The binder covered a patch of the target made up of a short helix, the loop that followed it and the strand beyond, together with a neighboring strand and a second loop. The target was a DUF2187 domain-containing protein from Enterococcus, possibly just one domain of it, and the binder was a nanobody of 123 residues.

Target sequence: MIQELVVGKSYEIQTKNFHRSFVGKIIDLSKERILVEIEQLSLIDSENFAVHAQVEVERLDIKRQLEDDYFFS

Starting nanobody: QVQLVESGGGLAQAGGSLRLSCAASGRIDSLKAMAWFRQPPGKEREFVAAGSLSIFATYYADSVKGRFTISRDNAKNTVYLQMNSLKPEDTAVYYCAASNHPRFPPEESVDYWGQGTQVTVSS

Co-folded model of the target and the binder:
């Protein structure tokens, strides 16, 4: 179901604190936390957050790896 | 209406560490973010690091990424700056800043400033 998480790879992430999914790159991966850096986010979420922000997420928030031709808004 | 008090500044050697603290008091219910800025000798004040206070989304200047870490206490009225691998160019007066808006780092977004704490890093 969920792919192995890899530091340096980008994922589609959905959390309750964001209105839409965003794209985040995993920058730290430990048993205590998953830290991601925001690469893309929706316009509505940009009112509260910005690209390059580092946010802590849960494993269940990470939906899929985004290496290829995928777009989302 | 909000007071910010820095502490933890001082003298360090290159390669060393210091931890700064900033406690917010007063009418802090409206605060959405806290940050650290610094003013090196003879230079303009510059952004260092910030954190939103709700989910603690953090932001860093490129010059400190990987060396400095901003964190907060559970009461969400104190932020810390852990400064590791210090360099002489980190010498500056470090200012705590706070905002009623969650988006940092623009300095013009700052609503409250602390008085600053001196950090000196010798070679």
């Amino acid at each position: 179901m969920i792919q192995e998480l890899v530091v340096g790879k980008s994922y589609e992430i959905q959390t309750k604190n964001f209105h839409r999914s965003f794209v985040g790159k995993i920058i730290d991966l430990s048993k205590e936390r998953i830290l991601v850096e925001i690469e893309q986010l929706s316009l509505i979420d940009s009112e509260n957050f910005a690209v390059h922000a580092q946010v802590e997420v849960e494993r269940l928030d990470i939906k899929r790896q985004l290496e290829d031709d995928y777009f989302f808004s | 209406q909000v007071q910010l008090v820095e502490s933890g500044g001082g003298l360090a050697q290159a390669g060393g560490s210091l931890r700064l603290s900033c406690a917010a008091s007063g009418r802090i219910d409206s605060l959405k973010a806290m940050a650290w800025f610094r003013q090196p000798p003879g230079k303009e004040r510059e952004f260092v690091a910030a954190g939103s206070l709700s989910i603690f989304a953090t932001y860093y200047a490129d010059s400190v990424k990987g060396r400095f870490t901003i964190s907060r206490d559970n009461a969400k009225n104190t932020v810390y700056l852990q400064m590791n691998s210090l360099k002489p160019e980190d010498t500056a007066v470090y200012y705590c800043a706070a905002s009623n808006h969650p988006r940092f780092p623009p300095e013009e977004s700052v609503d409250y400033w602390g008085q600053g704490t001196q950090v000196t890093v010798s070679s």

All structures were computed, and every effect came from comparing predicted interfaces rather than from measurement. Residues are numbered sequentially along each chain, not by an antibody scheme.

In the starting model, the binder's CDR2 loop ran beside the target's strand at Ala53 and Gln54 and reached the loop residues Asn17, Phe49 and Ala50. CDR3 met the target's helix at Ser46 and Asn48. From the binder's framework, Tyr60 rested against the target's Gln54, and Lys65 formed a salt bridge with its Glu37. This design was the first running best.

## Mutant 1: A57Q, Y59N and P102I

The A57Q, Y59N and P102I variant was predicted to bind far less strongly. In CDR2, Ala57 had touched the target's Phe49, while Tyr59 had hydrogen-bonded to the backbone of Ala50 and lain against Ala50 and Ala53. In CDR3, Pro102 had met the target's Asn48. The mutant could not be placed reliably on the target, and no single substitution could be blamed.

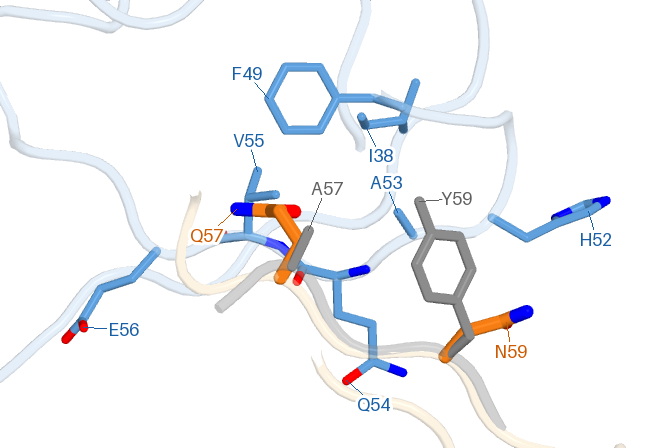
A57Q and Y59N, laid onto the earlier pose near the target's Phe49, Ala53 and Gln54, with old side chains gray, new ones orange and target residues blue. Each close-up shows one of several predicted models, with close polar atoms joined by dashes; the text counts only contacts that most of the models share.

## Mutant 2: T58W

Put simply, T58W was predicted to make the binder stick less tightly. Thr58 in CDR2 had hydrogen-bonded to the backbone of the target's Gln54 through both its own backbone and its side chain. Tryptophan gave no dependable pose, perhaps because its large, rigid ring was hard to fit where the two backbones met.

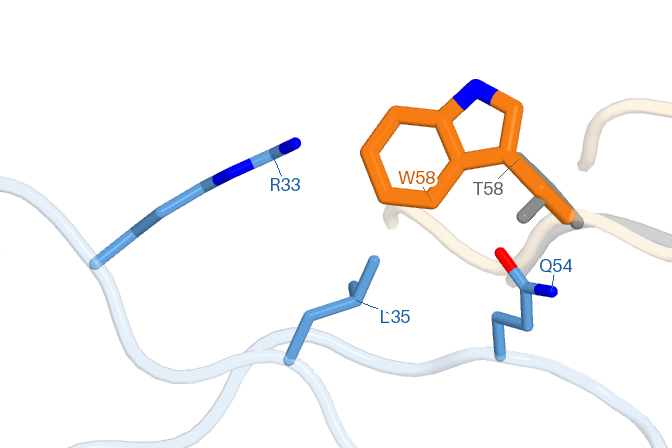
T58W beside the target's Arg33, Leu35 and Gln54.

## Mutant 3: T58M

Due to T58M, the predicted interaction was reinforced. Met58 kept the backbone pairing with the target's Gln54 and traded threonine's side-chain hydrogen bond for close packing against that residue. The binder's Arg103 also gained contact with the target's Phe49. A flexible, nonpolar chain could plausibly settle along Gln54 where tryptophan could not. This mutant became the running best.

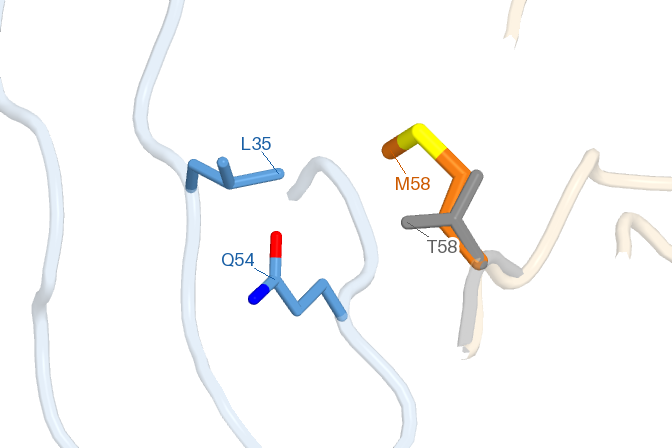
T58M with the target's Leu35 and Gln54.

## Mutant 4: I55A, M58W and R103T

The variant with I55A, M58W and R103T was expected to bind much more weakly. Ile55 in CDR2 had leaned on the target's Asn17 and Phe49. Arg103 in CDR3 had hydrogen-bonded to the backbone of Ser46 and stretched along Glu47, Asn48 and Phe49. Both were shortened, while the methionine against Gln54 became a bulky tryptophan. No convincing complex emerged, and any of these changes could have contributed.

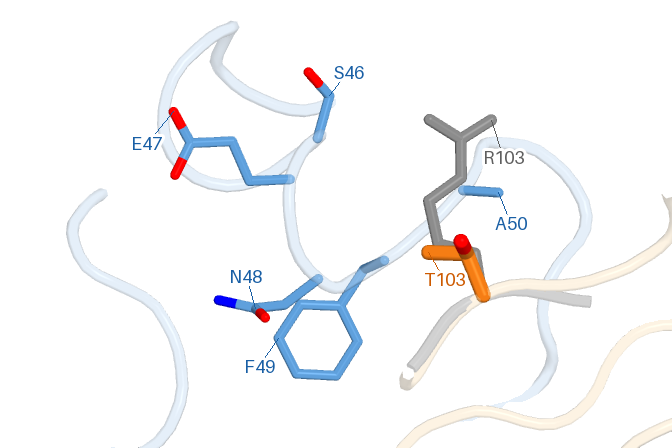
R103T near the target's Ser46 through Ala50.

## Mutant 5: I28T

With I28T, the binder was expected to stick about as tightly as before. Neither isoleucine nor threonine at this CDR1 position made lasting contact with the target, which probably explained why a more polar side chain mattered so little. The substitution was not kept.

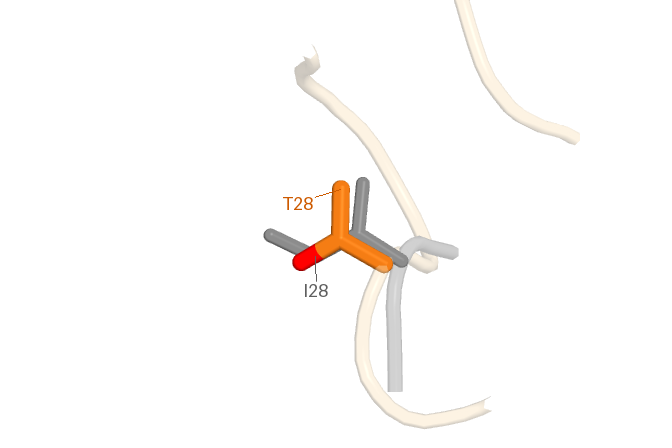
I28T, with no target residue close enough to be drawn.

## Mutant 6: R103S

R103S undermined the modelled interaction. Serine only grazed the target's Glu47 and Asn48, losing arginine's hydrogen bond to Ser46 and its contact with Phe49. Serine can donate a hydrogen bond, but it was apparently too short to reach the helix backbone or cover the surface along the way.

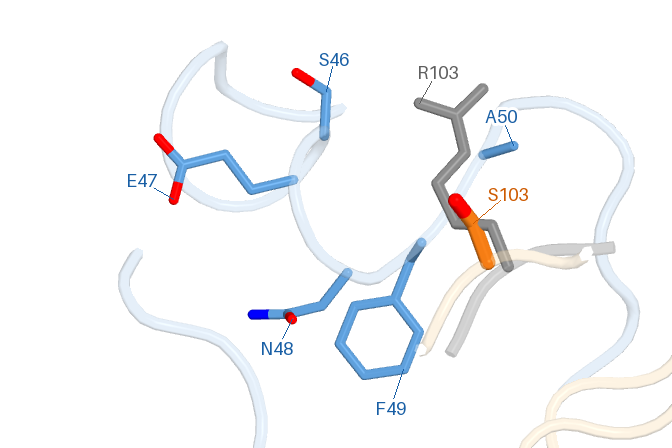
R103S facing the target's Ser46, Glu47, Asn48 and Phe49.

## Mutant 7: I55M

The I55M variant was predicted to bind far less strongly. Isoleucine had sat against the target's Asn17 and Phe49, whereas methionine left the binder's placement uncertain. Both are hydrophobic and similar in size, so shape or stiffness may have mattered. The flexible chain that suited position 58 did not suit this site.

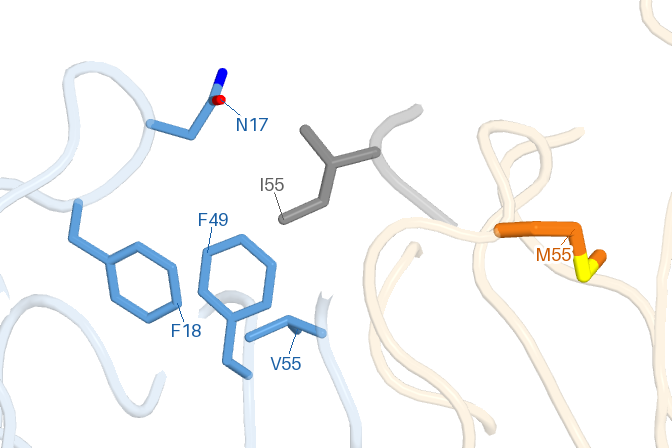
I55M, laid onto the earlier pose by the target's Asn17, Phe18, Phe49 and Val55.

## Mutant 8: Y59N

In short, Y59N was predicted to loosen the binder's hold greatly. No trustworthy pose remained. Asparagine is polar, but it probably lacked the length to reproduce tyrosine's hydrogen bond to the target's Ala50 and the broad face to cover Ala50 and Ala53. This substitution alone could have accounted for mutant 1, though that did not clear A57Q or P102I.

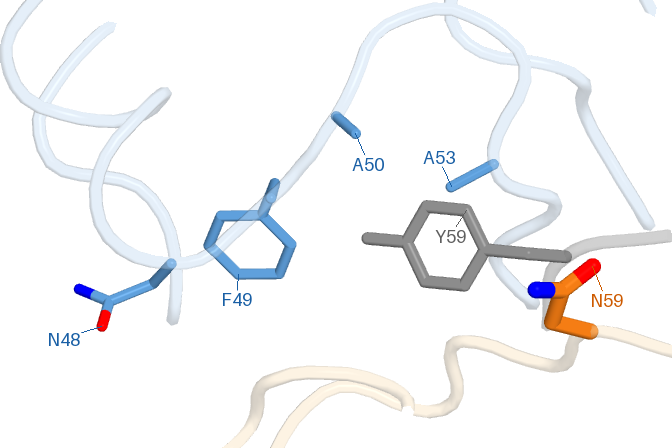
Y59N near the target's Phe49, Ala50 and Ala53.

## Mutant 9: Y59I, P102N and R103L

Due to Y59I, P102N and R103L, the computed interaction was severely weakened. The side chains that had hydrogen-bonded to the target's Ala50 and Ser46 both became purely nonpolar, and the rigid proline against Asn48 became a more flexible asparagine. The mutant had no reliable position on the target, so the separate effects could not be read.

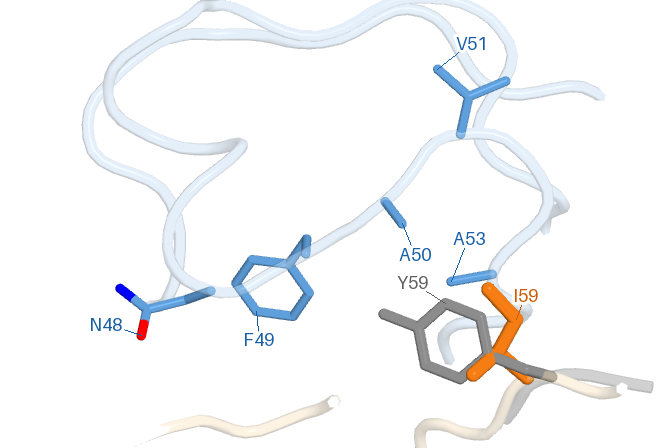
Y59I near the target's Phe49, Ala50 and Ala53.

## Mutant 10: F56Y, Y59L and R103K

The variant carrying F56Y, Y59L and R103K was predicted to bind much less strongly. Phe56 in CDR2, which had only brushed the target's Gln54, gained a hydroxyl. Position 59 lost its ring and its means of bonding to Ala50, while position 103 stayed long and positive. The complex was too uncertain to show new contacts. Earlier results made the loss of Tyr59 the likeliest cause, without proving it.

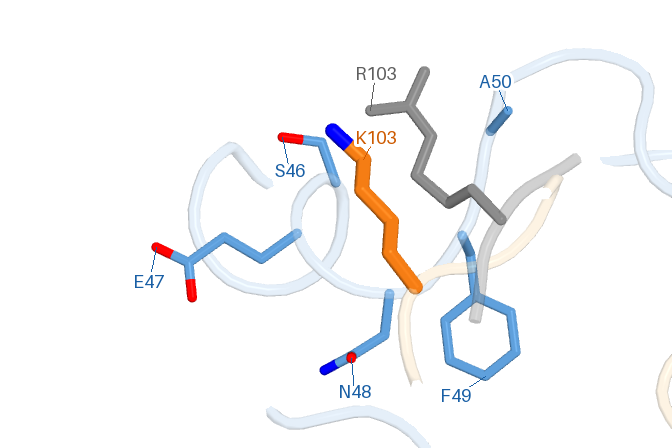
R103K beside the target's Ser46 through Ala50.

## Mutant 11: I55L

Put simply, I55L was expected to make the binder stick less tightly. Leucine held no consistent contact with the target, where isoleucine had met Asn17 and Phe49. The two differ only in where the chain branches, which again suggested that this site needed a particular shape as well as a hydrophobic surface.

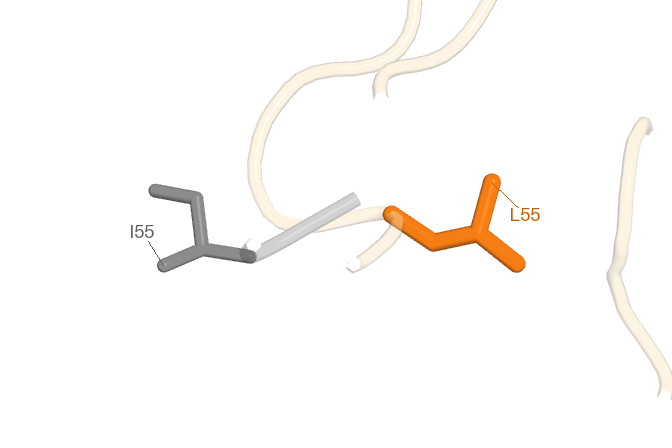
I55L, with the old binder laid onto the new pose and no target residue close enough to be drawn.

## Mutant 12: A57L, M58T and Y59F

Together, A57L, M58T and Y59F badly undermined the predicted interaction. They enlarged the small residue against the target's Phe49, restored the less favored threonine beside Gln54, and removed the hydroxyl that had reached Ala50. No credible pose was found, leaving each substitution's share unknown.

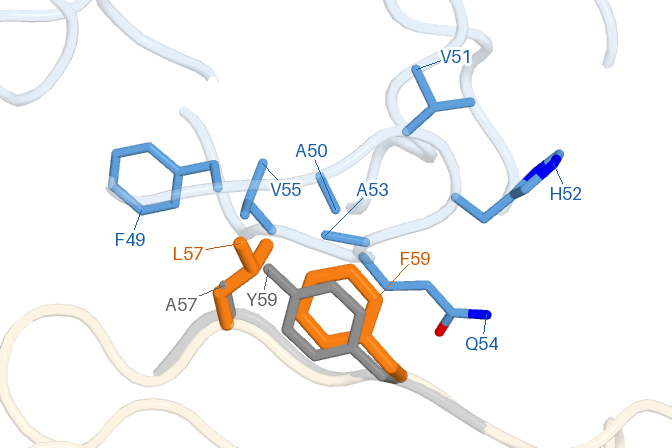
A57L and Y59F, laid onto the earlier pose near the target's Phe49, Ala50 and Ala53.

## Mutant 13: Y59F

The Y59F variant was expected to bind far more weakly. Phenylalanine kept the ring that had covered the target's Ala50 and Ala53, yet the binder no longer settled into a dependable position. Since only the hydroxyl was removed, its hydrogen bond to the Ala50 backbone appeared to be an important anchor.

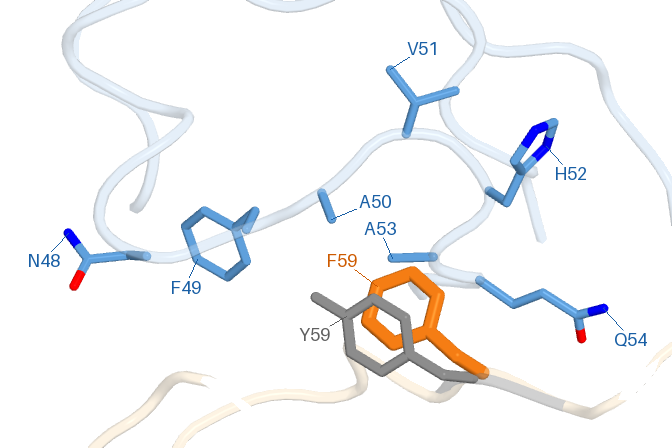
Y59F, laid onto the earlier pose by the target's Ala50, His52 and Ala53.

## Mutant 14: I55F, R103K and D111A

Put simply, I55F, R103K and D111A were predicted to make the binder stick more tightly. Phe55 kept the contacts with the target's Asn17 and Phe49 and also reached Val55, so a flat, rigid ring may have fitted where methionine and leucine had not. Lys103 preserved the hydrogen bond to Ser46 and lay along Asn48, Phe49 and Ala50. Position 111 in CDR3 made no steady contact as either aspartate or alanine. None of these substitutions was tested alone, so the credit belonged to the set, which was carried forward in the new running best.

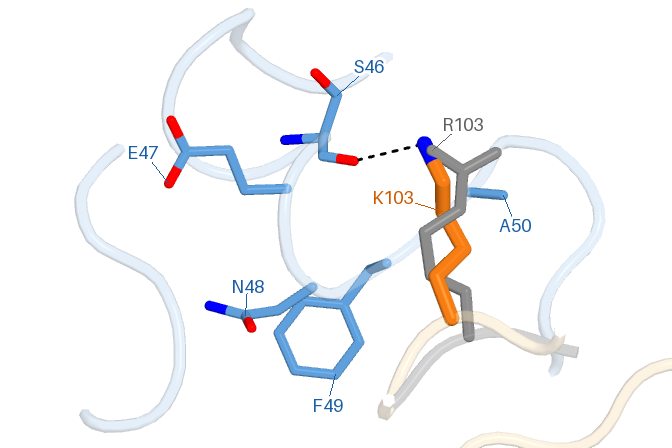
R103K with the target's Ser46, Asn48, Phe49 and Ala50.

## Mutant 15: K103Q

Due to K103Q, the modelled interaction was weakened. Glutamine hydrogen-bonded to the backbones of the target's Ser46 and Phe49 but lost lysine's packing against Asn48, Phe49 and Ala50. The binder's Phe55 also lost touch with the target's Val55. Hydrogen bonding alone seemed insufficient here. The long stem of lysine or arginine probably helped, as may their positive charge near the end of a helix.

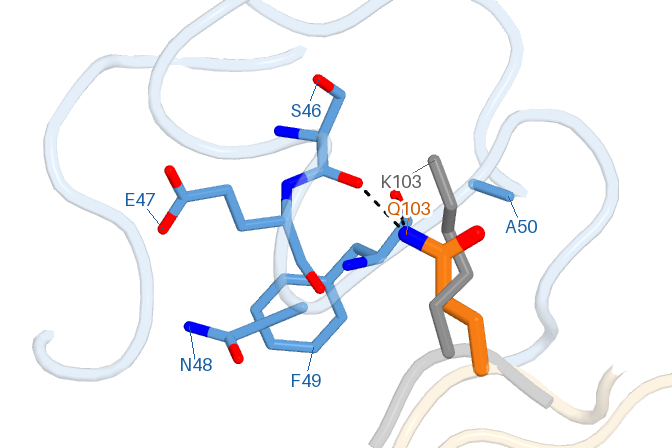
K103Q near the target's Ser46, Asn48, Phe49 and Ala50.

## Mutant 16: Y59L

The Y59L variant was predicted to bind less strongly. Leucine rested against the target's His52 and Ala53 but gave up both the hydrogen bond and the packing at Ala50, and the binder's Phe55 again parted from Val55. The computed drop was milder than with asparagine or phenylalanine, but those had been tested in an earlier running best, so they were not directly comparable.

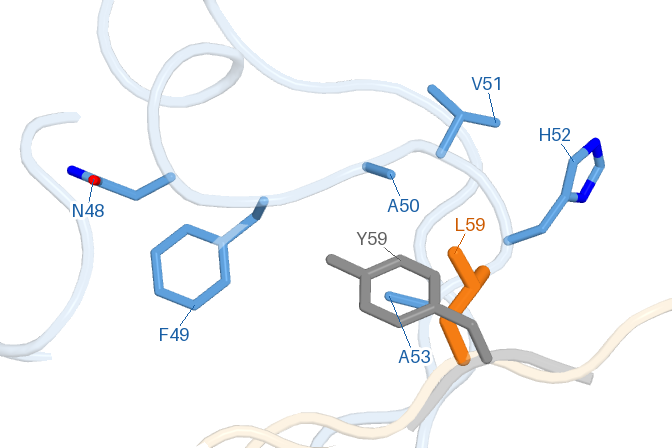
Y59L beside the target's Ala50, His52 and Ala53.

## Mutant 17: S54G

With S54G, the binder was expected to stick more tightly. Neither serine nor glycine at this CDR2 position made lasting contact with the target, so direct contacts did not explain the gain. Glycine permits backbone angles that other residues resist, and it may have helped the loop position the neighboring Phe55. This mutant became the running best.

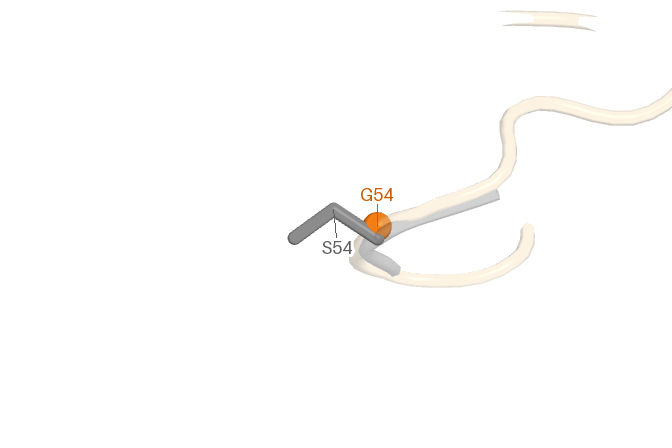
S54G, with no target residue close enough to be drawn.

## The overall best design

Mutant 17 was the best overall, carrying S54G, I55F, T58M, R103K and D111A. It was predicted to bind far better than the starting nanobody, and its interface was modelled with confidence.

Final nanobody: QVQLVESGGGLAQAGGSLRLSCAASGRIDSLKAMAWFRQPPGKEREFVAAGSLGFFAMYYADSVKGRFTISRDNAKNTVYLQMNSLKPEDTAVYYCAASNHPKFPPEESVAYWGQGTQVTVSS

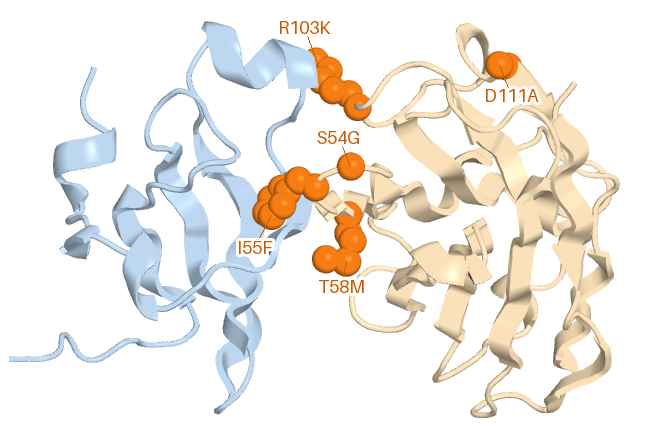
The whole final complex, with the target pale blue, the binder pale orange and the side chains that differ from the start as orange spheres.

## What the predictions favored for this target

The interface was carried mainly by the binder's positions 55, 58, 59 and 103. At 59, the predictions favored tyrosine, with its ring over the target's Ala50 and Ala53 and its hydroxyl bonded to the Ala50 backbone. At 103, they favored a long, positive side chain, lysine or arginine, that could bond to Ser46 while lying along Glu47, Asn48 and Phe49. At 58, they favored flexible methionine against Gln54, with the backbone pairing intact.

Position 55 needed a hydrophobic side chain of suitable shape. Isoleucine served, and the final design's phenylalanine contacted the target's Asn17, Phe18, Phe49 and Val55, although it arrived only in a combined mutant. Glycine was favored next door at 54. The binder's Ala57, Tyr60, Lys65 and Pro102 kept their contacts with the target's Phe49, Gln54, Glu37 and Asn48, respectively, but none was varied alone.

The predictions argued against methionine or leucine at 55, tryptophan at 58, shorter neutral side chains at 103, and every tested replacement of Tyr59, even phenylalanine.